# Working through a minibinder interface with nuclear transport factor 2

The starting design is an 85-residue helical minibinder that lays its third helix against nuclear transport factor 2 from Dikarya. All structures and outcomes here are computed: a prediction of the complex decides each comparison, and nothing has been measured.

Target: MSLDFNTLAQNFTQFYYNQFDTDRSQLGNLYRNESMLTFETSQLQGAKDIVEKLVSLPFQKVQHRITTLDAQPASPNGDVLVMITGDLLIDEEQNPQRFSQVFHLIPDGNSYYVFNDIFRLNYSA

Starting design: NRERVRRHRATIERLHRQLEIEKARGNAERQIKLLEEKIKQYKEILKLEEDPENGDLASQHKYRSKFELADVERLLKKAKAAAAQ

Folding the sequences together gives this model.
Amino acid sequence: MSLDFNTLAQNFTQFYYNQFDTDRSQLGNLYRNESMLTFETSQLQGAKDIVEKLVSLPFQKVQHRITTLDAQPASPNGDVLVMITGDLLIDEEQNPQRFSQVFHLIPDGNSYYVFNDIFRLNYSA
Amino acid sequence: NRERVRRHRATIERLHRQLEIEKARGNAERQIKLLEEKIKQYKEILKLEEDPENGDLASQHKYRSKFELADVERLLKKAKAAAAQ
Repeated sequence: MSLDFNTLAQNFTQFYYNQFDTDRSQLGNLYRNESMLTFETSQLQGAKDIVEKLVSLPFQKVQHRITTLDAQPASPNGDVLVMITGDLLIDEEQNPQRFSQVFHLIPDGNSYYVFNDIFRLNYSA
Repeated sequence: NRERVRRHRATIERLHRQLEIEKARGNAERQIKLLEEKIKQYKEILKLEEDPENGDLASQHKYRSKFELADVERLLKKAKAAAAQ
């Protein structure tokens, strides 16, 4: 039997990062009014505020590179929890920034939306 | 320079606590002043972290400081817009 949540998580994450890296102002359809983003120390709720935060990030070019991806059911209701580690390539910098991100995906018709989104740069103390 | 960054970050923590108090009080003028002082502290940190003589750790932390500064600048813009209504 195929592991549907693993394939879903992989496809969603690739779509999300492709859209983010191409034009993050268009991510609003992936969030809802009840969605929450924790980005480093900022906590925001709602698609509008989340997208405004992402657009305000202080870089022009970005590329997400996935190193690891783990997925599992978040509940019996078809929700999926996804944990990603990877590299963030910012502008013309030669040194990538390591990051971790968690998505909590909830079914919505034939697709999914992000209910929870947690992002951290990973650095030494 | 690590000690100077630590002192700036300690000041930022104190300003954060004061900002939470003024948010609860609804004192918009005090909130704006505290956000402006946080920005000053972050700019001093970035001067130290962007100096190439401060090594790899400073390079790592500069994006942390850049993201934090951008967020405080966003919050200041919102606070000033609300106060100017």

Binder F67 sits in a hydrophobic patch formed by target F39, P58, F59 and L121, and A70 also rests on that proline. Binder Y63 lies against target I90, E93 and Q97, hydrogen-bonding to the glutamate. On one side, binder Q60, H61 and R64 gather around target Y123. On the other, binder D71 hydrogen-bonds to target S42 and forms a salt bridge with target K53.

## 1. I21E, D56E, D71E

I21E and D56E change residues with no lasting target contact, while D71E lengthens the acid facing target S42 and K53. With these edits in place, predicted binding rises, and this becomes the working design.

E71 keeps the salt bridge but loses the hydrogen bond, E56 grazes target N95, and E21 stays clear. The contacts do not explain the gain.

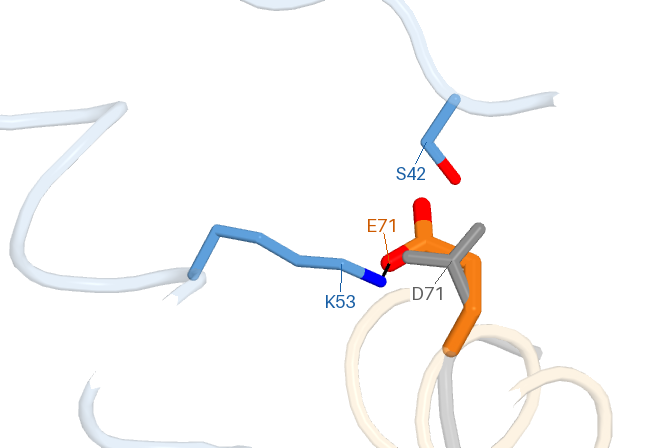
D71E beside target S42 and K53, with the old side chain gray, the new one orange and target residues blue. Dashes in these pictures mark polar contacts in a single prediction; the text counts only contacts that most of the models share.

## 2. H61L, A70V, E71W

H61L replaces a histidine that touches target Y123 and hydrogen-bonds to the target S124 backbone. A70V enlarges the residue on target P58, and E71W removes the acid paired with target K53. Against the working design, the predicted outcome is a large loss.

No reliable pose emerges. Lost polar bonds and added bulk are both plausible causes.

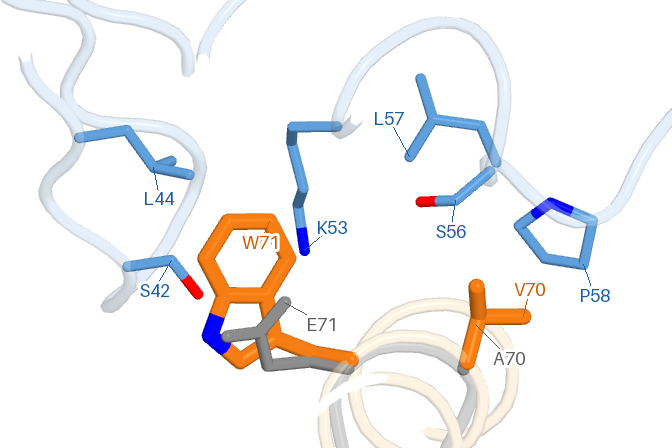
E71W and A70V overlaid on the earlier pose, near target S42, K53 and P58.

## 3. Q60L, Y63F, F67L

Q60L changes a glutamine that brushes target Q97 and S124. Y63F takes the hydroxyl off the ring beside target I90, E93 and Q97, and F67L shrinks the residue in the hydrophobic patch. The computed verdict is a gain, and all three edits carry forward.

L60 rests on target Y123. F63 leaves target E93 and reaches target F59 and L121, while L67 gives up target F59. Binder S59 now hydrogen-bonds to target Q97. The smaller leucine may let the less polar ring settle into the patch, though no edit is isolated.

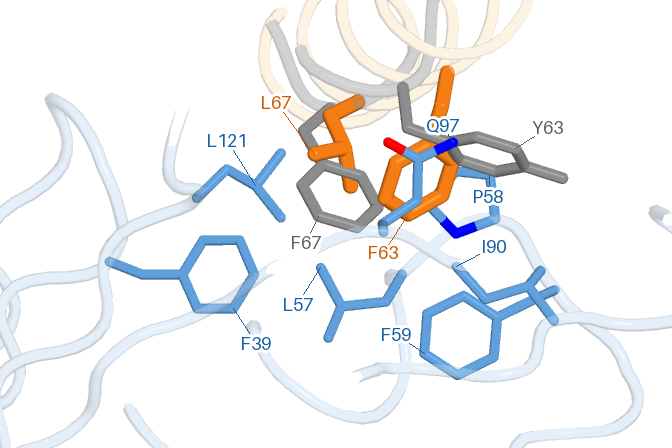
F67L and Y63F among target F39, P58, F59, I90 and L121.

## 4. S59M, K66R, A83R

S59M replaces the serine that touches target N95 and bonds to target Q97. K66R alters a lysine grazing target P58 and E93, and A83R lies outside the interface. For this variant, predicted binding is much lower.

R66 gains a salt bridge to target D91 and a hydrogen bond to the target P58 backbone, but M59 only skims the serine's partners. Losing that close polar fit probably outweighs what the arginine adds.

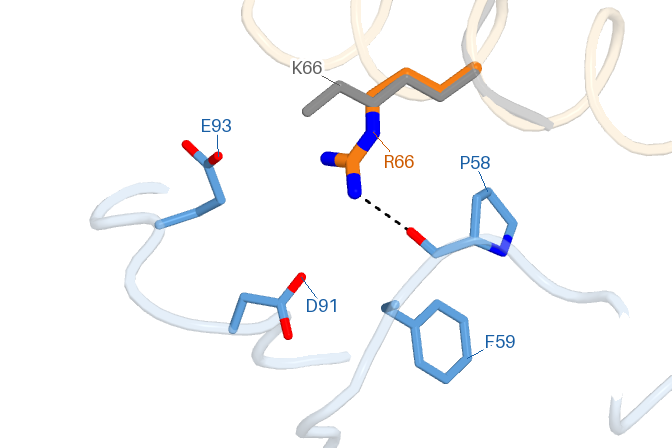
K66R beside target P58, F59, D91 and E93.

## 5. E56R, K62E, K66F

E56R reverses a charge grazing target N95, K62E reverses one with no steady partner, and K66F puts a ring where lysine brushes target P58 and E93. With these in place, modelled binding falls sharply.

The binder cannot be placed with confidence, so the contacts offer no explanation.

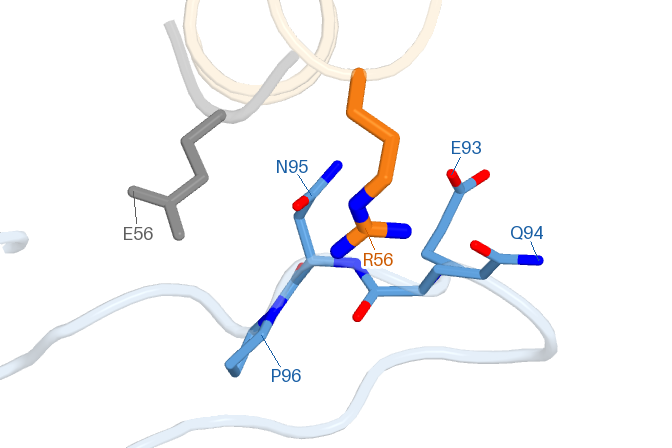
E56R overlaid on the earlier pose, near target E93, Q94, N95 and P96.

## 6. S59L, F63M, L67F

S59L removes the hydroxyl facing target Q97, F63M replaces the ring on target F59, I90, Q97 and L121, and L67F restores phenylalanine beside target F39, P58 and L121. The predicted result is a heavy loss relative to the working design.

There is no dependable pose. Since the starting design accommodates F67, the other edits look more suspect, although its surroundings have changed.

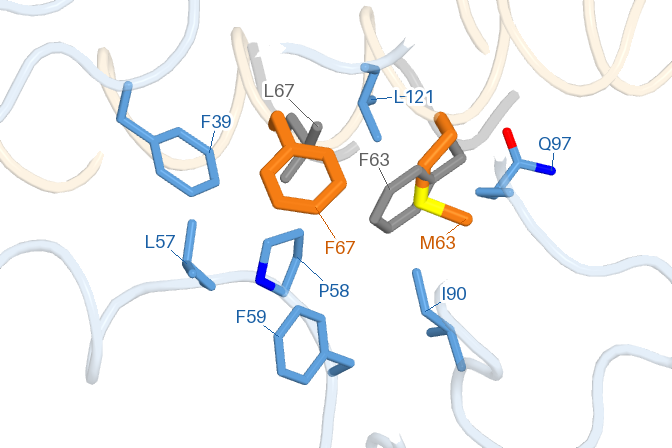
L67F and F63M with target F39, P58, F59, I90 and L121.

## 7. F63Q, E71W, K78R

F63Q puts a polar side chain where the ring meets target F59, I90 and L121. E71W removes the acid bonded to target S42 and K53, and K78R changes the lysine bridging target D49 and E52. The computed verdict is a large loss.

The pose is uncertain. K78R preserves its charge, so the lost ring and the bulky tryptophan are likelier causes.

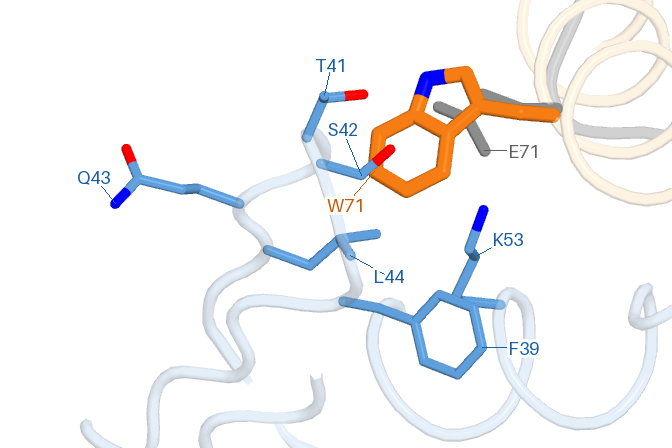
E71W overlaid on the earlier pose, near target F39, S42, L44 and K53.

## 8. K33R, L60Q, E71D

K33R lies off the interface in helix 2. L60Q reverts the leucine on target Y123, and E71D shortens the acid on target S42 and K53. Predicted binding is about steady, and the edits are not kept.

Q60 hydrogen-bonds to target S124, and D71 retains the glutamate's partners. Either acid seems to serve, and polar bonds at binder position 60 may substitute for packing.

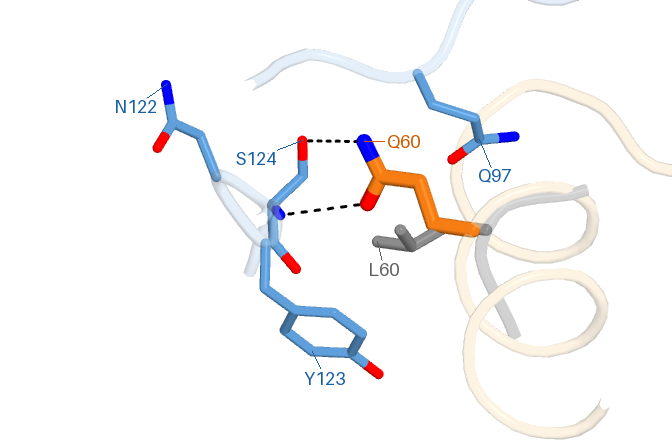
L60Q beside target Q97, N122, Y123 and S124.

## 9. K66R, E71I, R74S

K66R changes the lysine skimming target P58 and E93, and E71I removes the acid on target S42 and K53. R74S shortens an arginine that pairs with target E52 and lies along target K53 and S56. With these edits, expected binding drops steeply.

No convincing pose is found. Removing neighbouring salt bridges probably loosens this end of the helix.

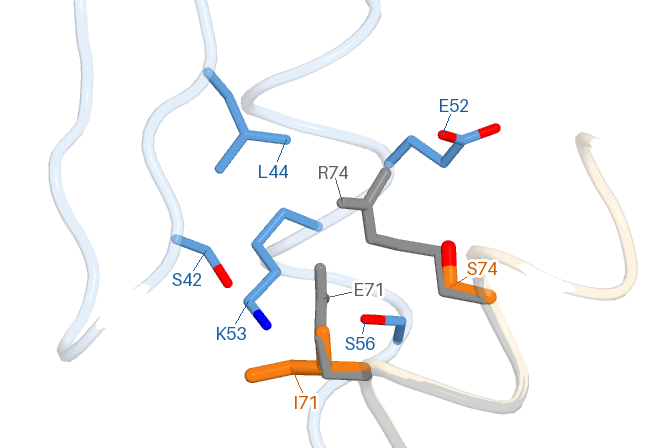
R74S and E71I overlaid on the earlier pose, near target S42, E52, K53 and S56.

## 10. K62L, E73K, K80A

K62L, E73K and K80A all change helix 3 residues without lasting target contacts. Compared with the working design, the predicted outcome is a large gain, and all three are adopted.

The new side chains do not engage the target either. Elsewhere, binder E56 pairs with target R98, binder L57 meets target Y123 as R64 leaves it, and the binder S59 backbone bonds to target Q97. The helix may seat differently, but the contacts do not reveal why, or which edit is responsible.

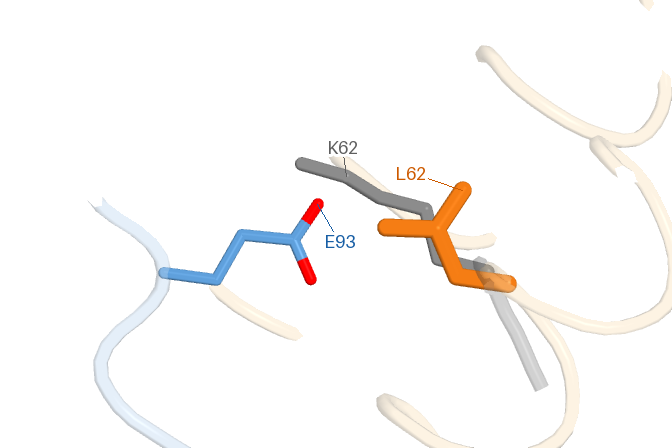
K62L shown with target E93.

## 11. L57D, L67P, R74H

L57D puts a charge where leucine meets target Y123, L67P replaces the leucine on target F39 and P58, and R74H changes the arginine on target E52 and S56. The prediction is a severe loss.

The complex has no trustworthy pose. Proline lacks the backbone NH a helix needs and could distort the middle of the interface, though the other edits may also hurt.

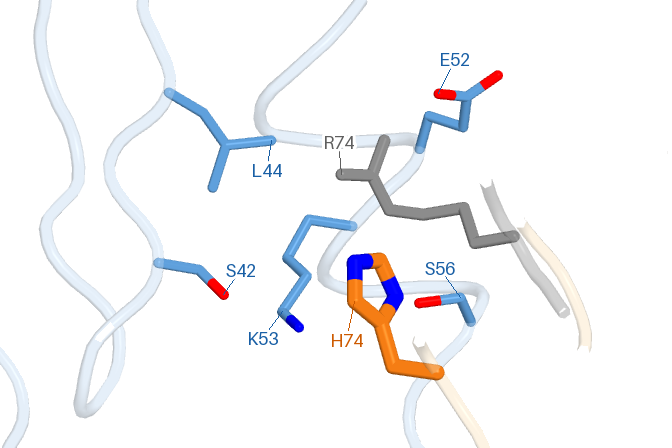
R74H overlaid on the earlier pose, near target E52, K53 and S56.

## 12. E56K, L60H, E71Q

E56K reverses the charge paired with target R98, L60H replaces the leucine on target L121 and Y123, and E71Q neutralizes the partner of target K53. For this variant, modelled binding is roughly unchanged, and the working design stands.

K56 merely brushes target N95. H60 keeps the packing and adds a hydrogen bond to target Q97, while Q71 hydrogen-bonds to target S42 and K53. The lost salt bridges appear dispensable, perhaps because these bonds compensate.

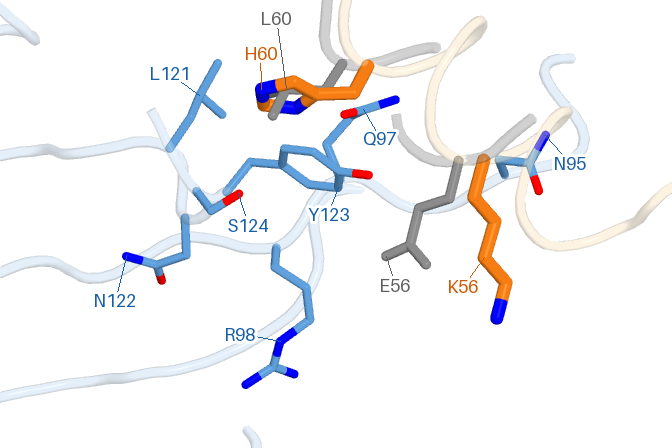
L60H and E56K with target N95, Q97, R98, L121 and Y123.

## 13. S59N, A70S, K78N

S59N enlarges the serine on target N95 and Q97, A70S adds a hydroxyl beside target P58, and K78N removes the charge bridging target D49 and E52. With these in place, predicted binding falls a long way.

S70 gains a hydrogen bond to the target S56 backbone, but N59 hardly reaches its neighbours and N78 offers only a hydrogen bond to target E52. Weakening both flanks likely costs more than S70 returns.

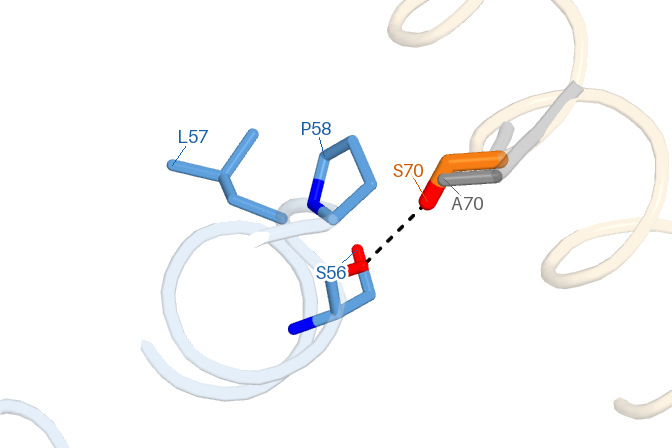
A70S beside target S56, L57 and P58.

## 14. A24G, N54R, F63Y

A24G and N54R change residues without steady target contacts, while F63Y returns a hydroxyl to the ring on target F59, I90, Q97 and L121. Against the working design, the computed outcome is a large loss.

Y63 hydrogen-bonds to target E93 and leaves target F59 and L121, reversing the shift in variant 3. This suggests the hydrophobic seat is worth more than the bond, although glycine could also destabilize helix 1.

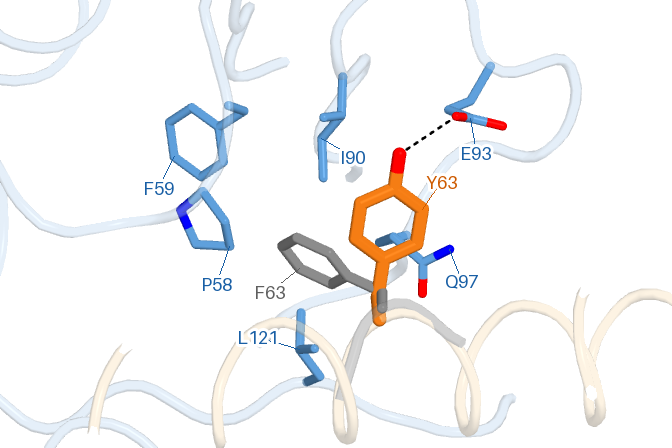
F63Y among target F59, I90, E93, Q97 and L121.

## 15. S59K, E71A, K78R

S59K replaces the serine on target N95 and Q97, E71A removes the partner of target K53, and K78R exchanges the base facing target D49 and E52. The predicted verdict is a major loss.

No pose is reliable. Lysine may be too long for the serine's place, and alanine cannot supply the polar contacts that glutamine does at binder position 71.

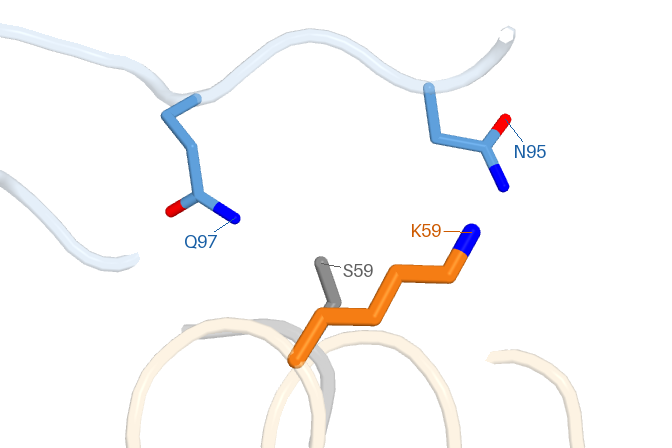
S59K beside target N95 and Q97.

## 16. R64M, L67E, R74E

R64M removes an arginine that pairs with target E40 and bonds to the target L121 backbone. L67E charges the position on target F39 and P58, and R74E reverses the partner of target E52. Here, expected binding is far lower.

The binder's placement is uncertain. An acid in a hydrophobic patch and another facing a glutamate would both plausibly be costly.

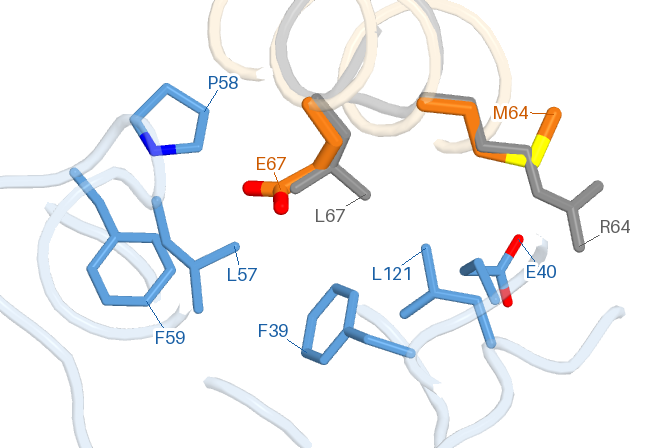
R64M and L67E overlaid on the earlier pose, near target F39, E40, P58 and L121.

## 17. L57F, R74H, K78H

L57F enlarges the leucine on target Y123. R74H and K78H replace the bases paired with target E52 and, for the lysine, target D49 as well. With these edits, computed binding falls sharply.

None of the new residues holds a steady contact. Histidine, shorter and mostly neutral, is probably a poor match for these acids.

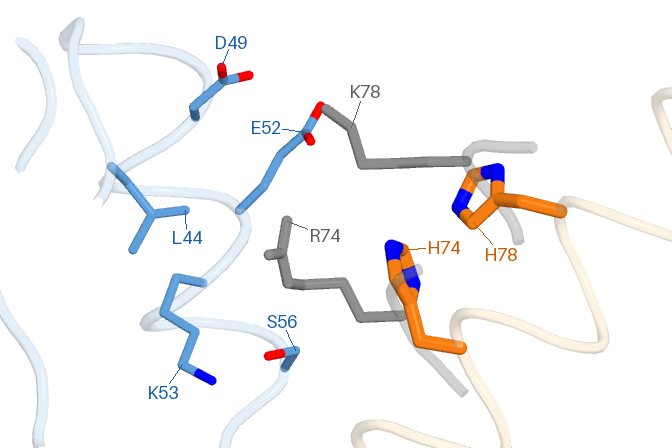
R74H and K78H with target D49, E52, K53 and S56.

## 18. R9I, L57V, K78R

R9I is off the interface in helix 1, L57V trims the leucine on target Y123, and K78R replaces the lysine on target D49 and E52. The predicted outcome is a wash, so the working design stays.

V57 loses its contact, apparently at little cost, and R78 preserves the salt bridges. That points toward the histidines in variant 17, and away from K78R in variants 7 and 15.

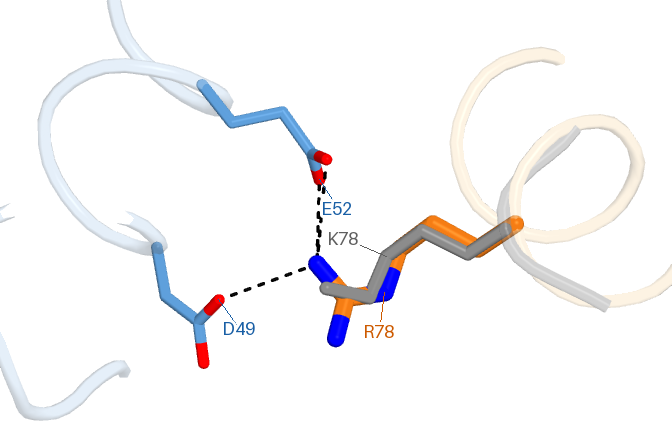
K78R beside target D49 and E52.

## 19. S59L, F63R, K78I

S59L replaces the serine bonded to target Q97, F63R swaps the ring on target F59, I90 and L121 for a charge, and K78I removes the partner of target D49 and E52. The modelled verdict is a large loss.

No credible pose results. Each edit seems mismatched to its site, and their effects cannot be separated.

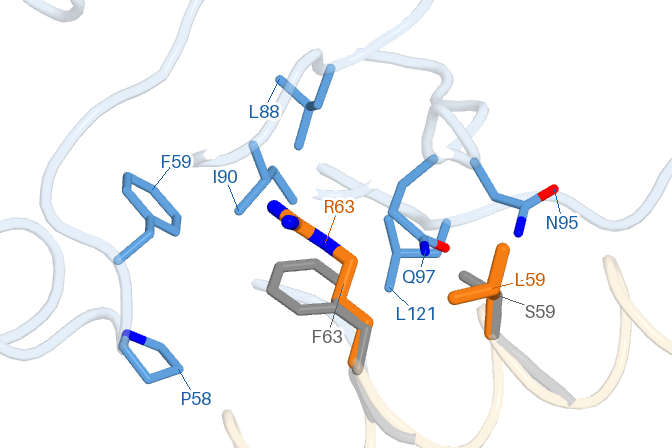
F63R and S59L overlaid on the earlier pose, near target F59, I90, N95, Q97 and L121.

## The final design and what the target wants

The best design is variant 10, which is predicted to bind far better than the start. It carries I21E, D56E, Q60L, K62L, Y63F, F67L, D71E, E73K and K80A.

Final design: NRERVRRHRATIERLHRQLEEEKARGNAERQIKLLEEKIKQYKEILKLEEDPENGELASLHLFRSKLELAEVKRLLKKAAAAAAQ

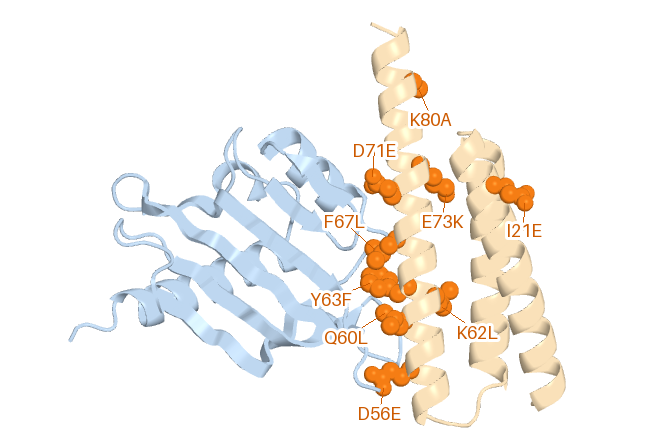
The final complex, with the target pale blue, the binder pale orange and side chains that differ from the start as orange spheres.

The predictions favor a helix with a hydrophobic centre and polar flanks, though grouped edits make each preference an inference. At the centre, they favor phenylalanine at binder position 63 against target F59, I90 and L121, leucine at 67 against target F39 and P58, and a small alanine at 70.

On one flank, they favor serine at binder position 59, hydrogen-bonded to target Q97, with binder R64 reaching target E40. On the other, they favor glutamate, aspartate or glutamine at 71 for target K53, and long positive side chains for target D49 and E52: arginine at 74, and lysine or arginine at 78. Binder positions 56, 57 and 60 allow some variation, while L62, K73 and A80 help as a group without steady target contacts.

The changes to avoid, judging by the company they keep in predicted losses, are larger residues at binder position 59, polar or charged groups at 63 and 67, proline within the helix, nonpolar residues at 71, and removal of the positive charge at 74 or 78.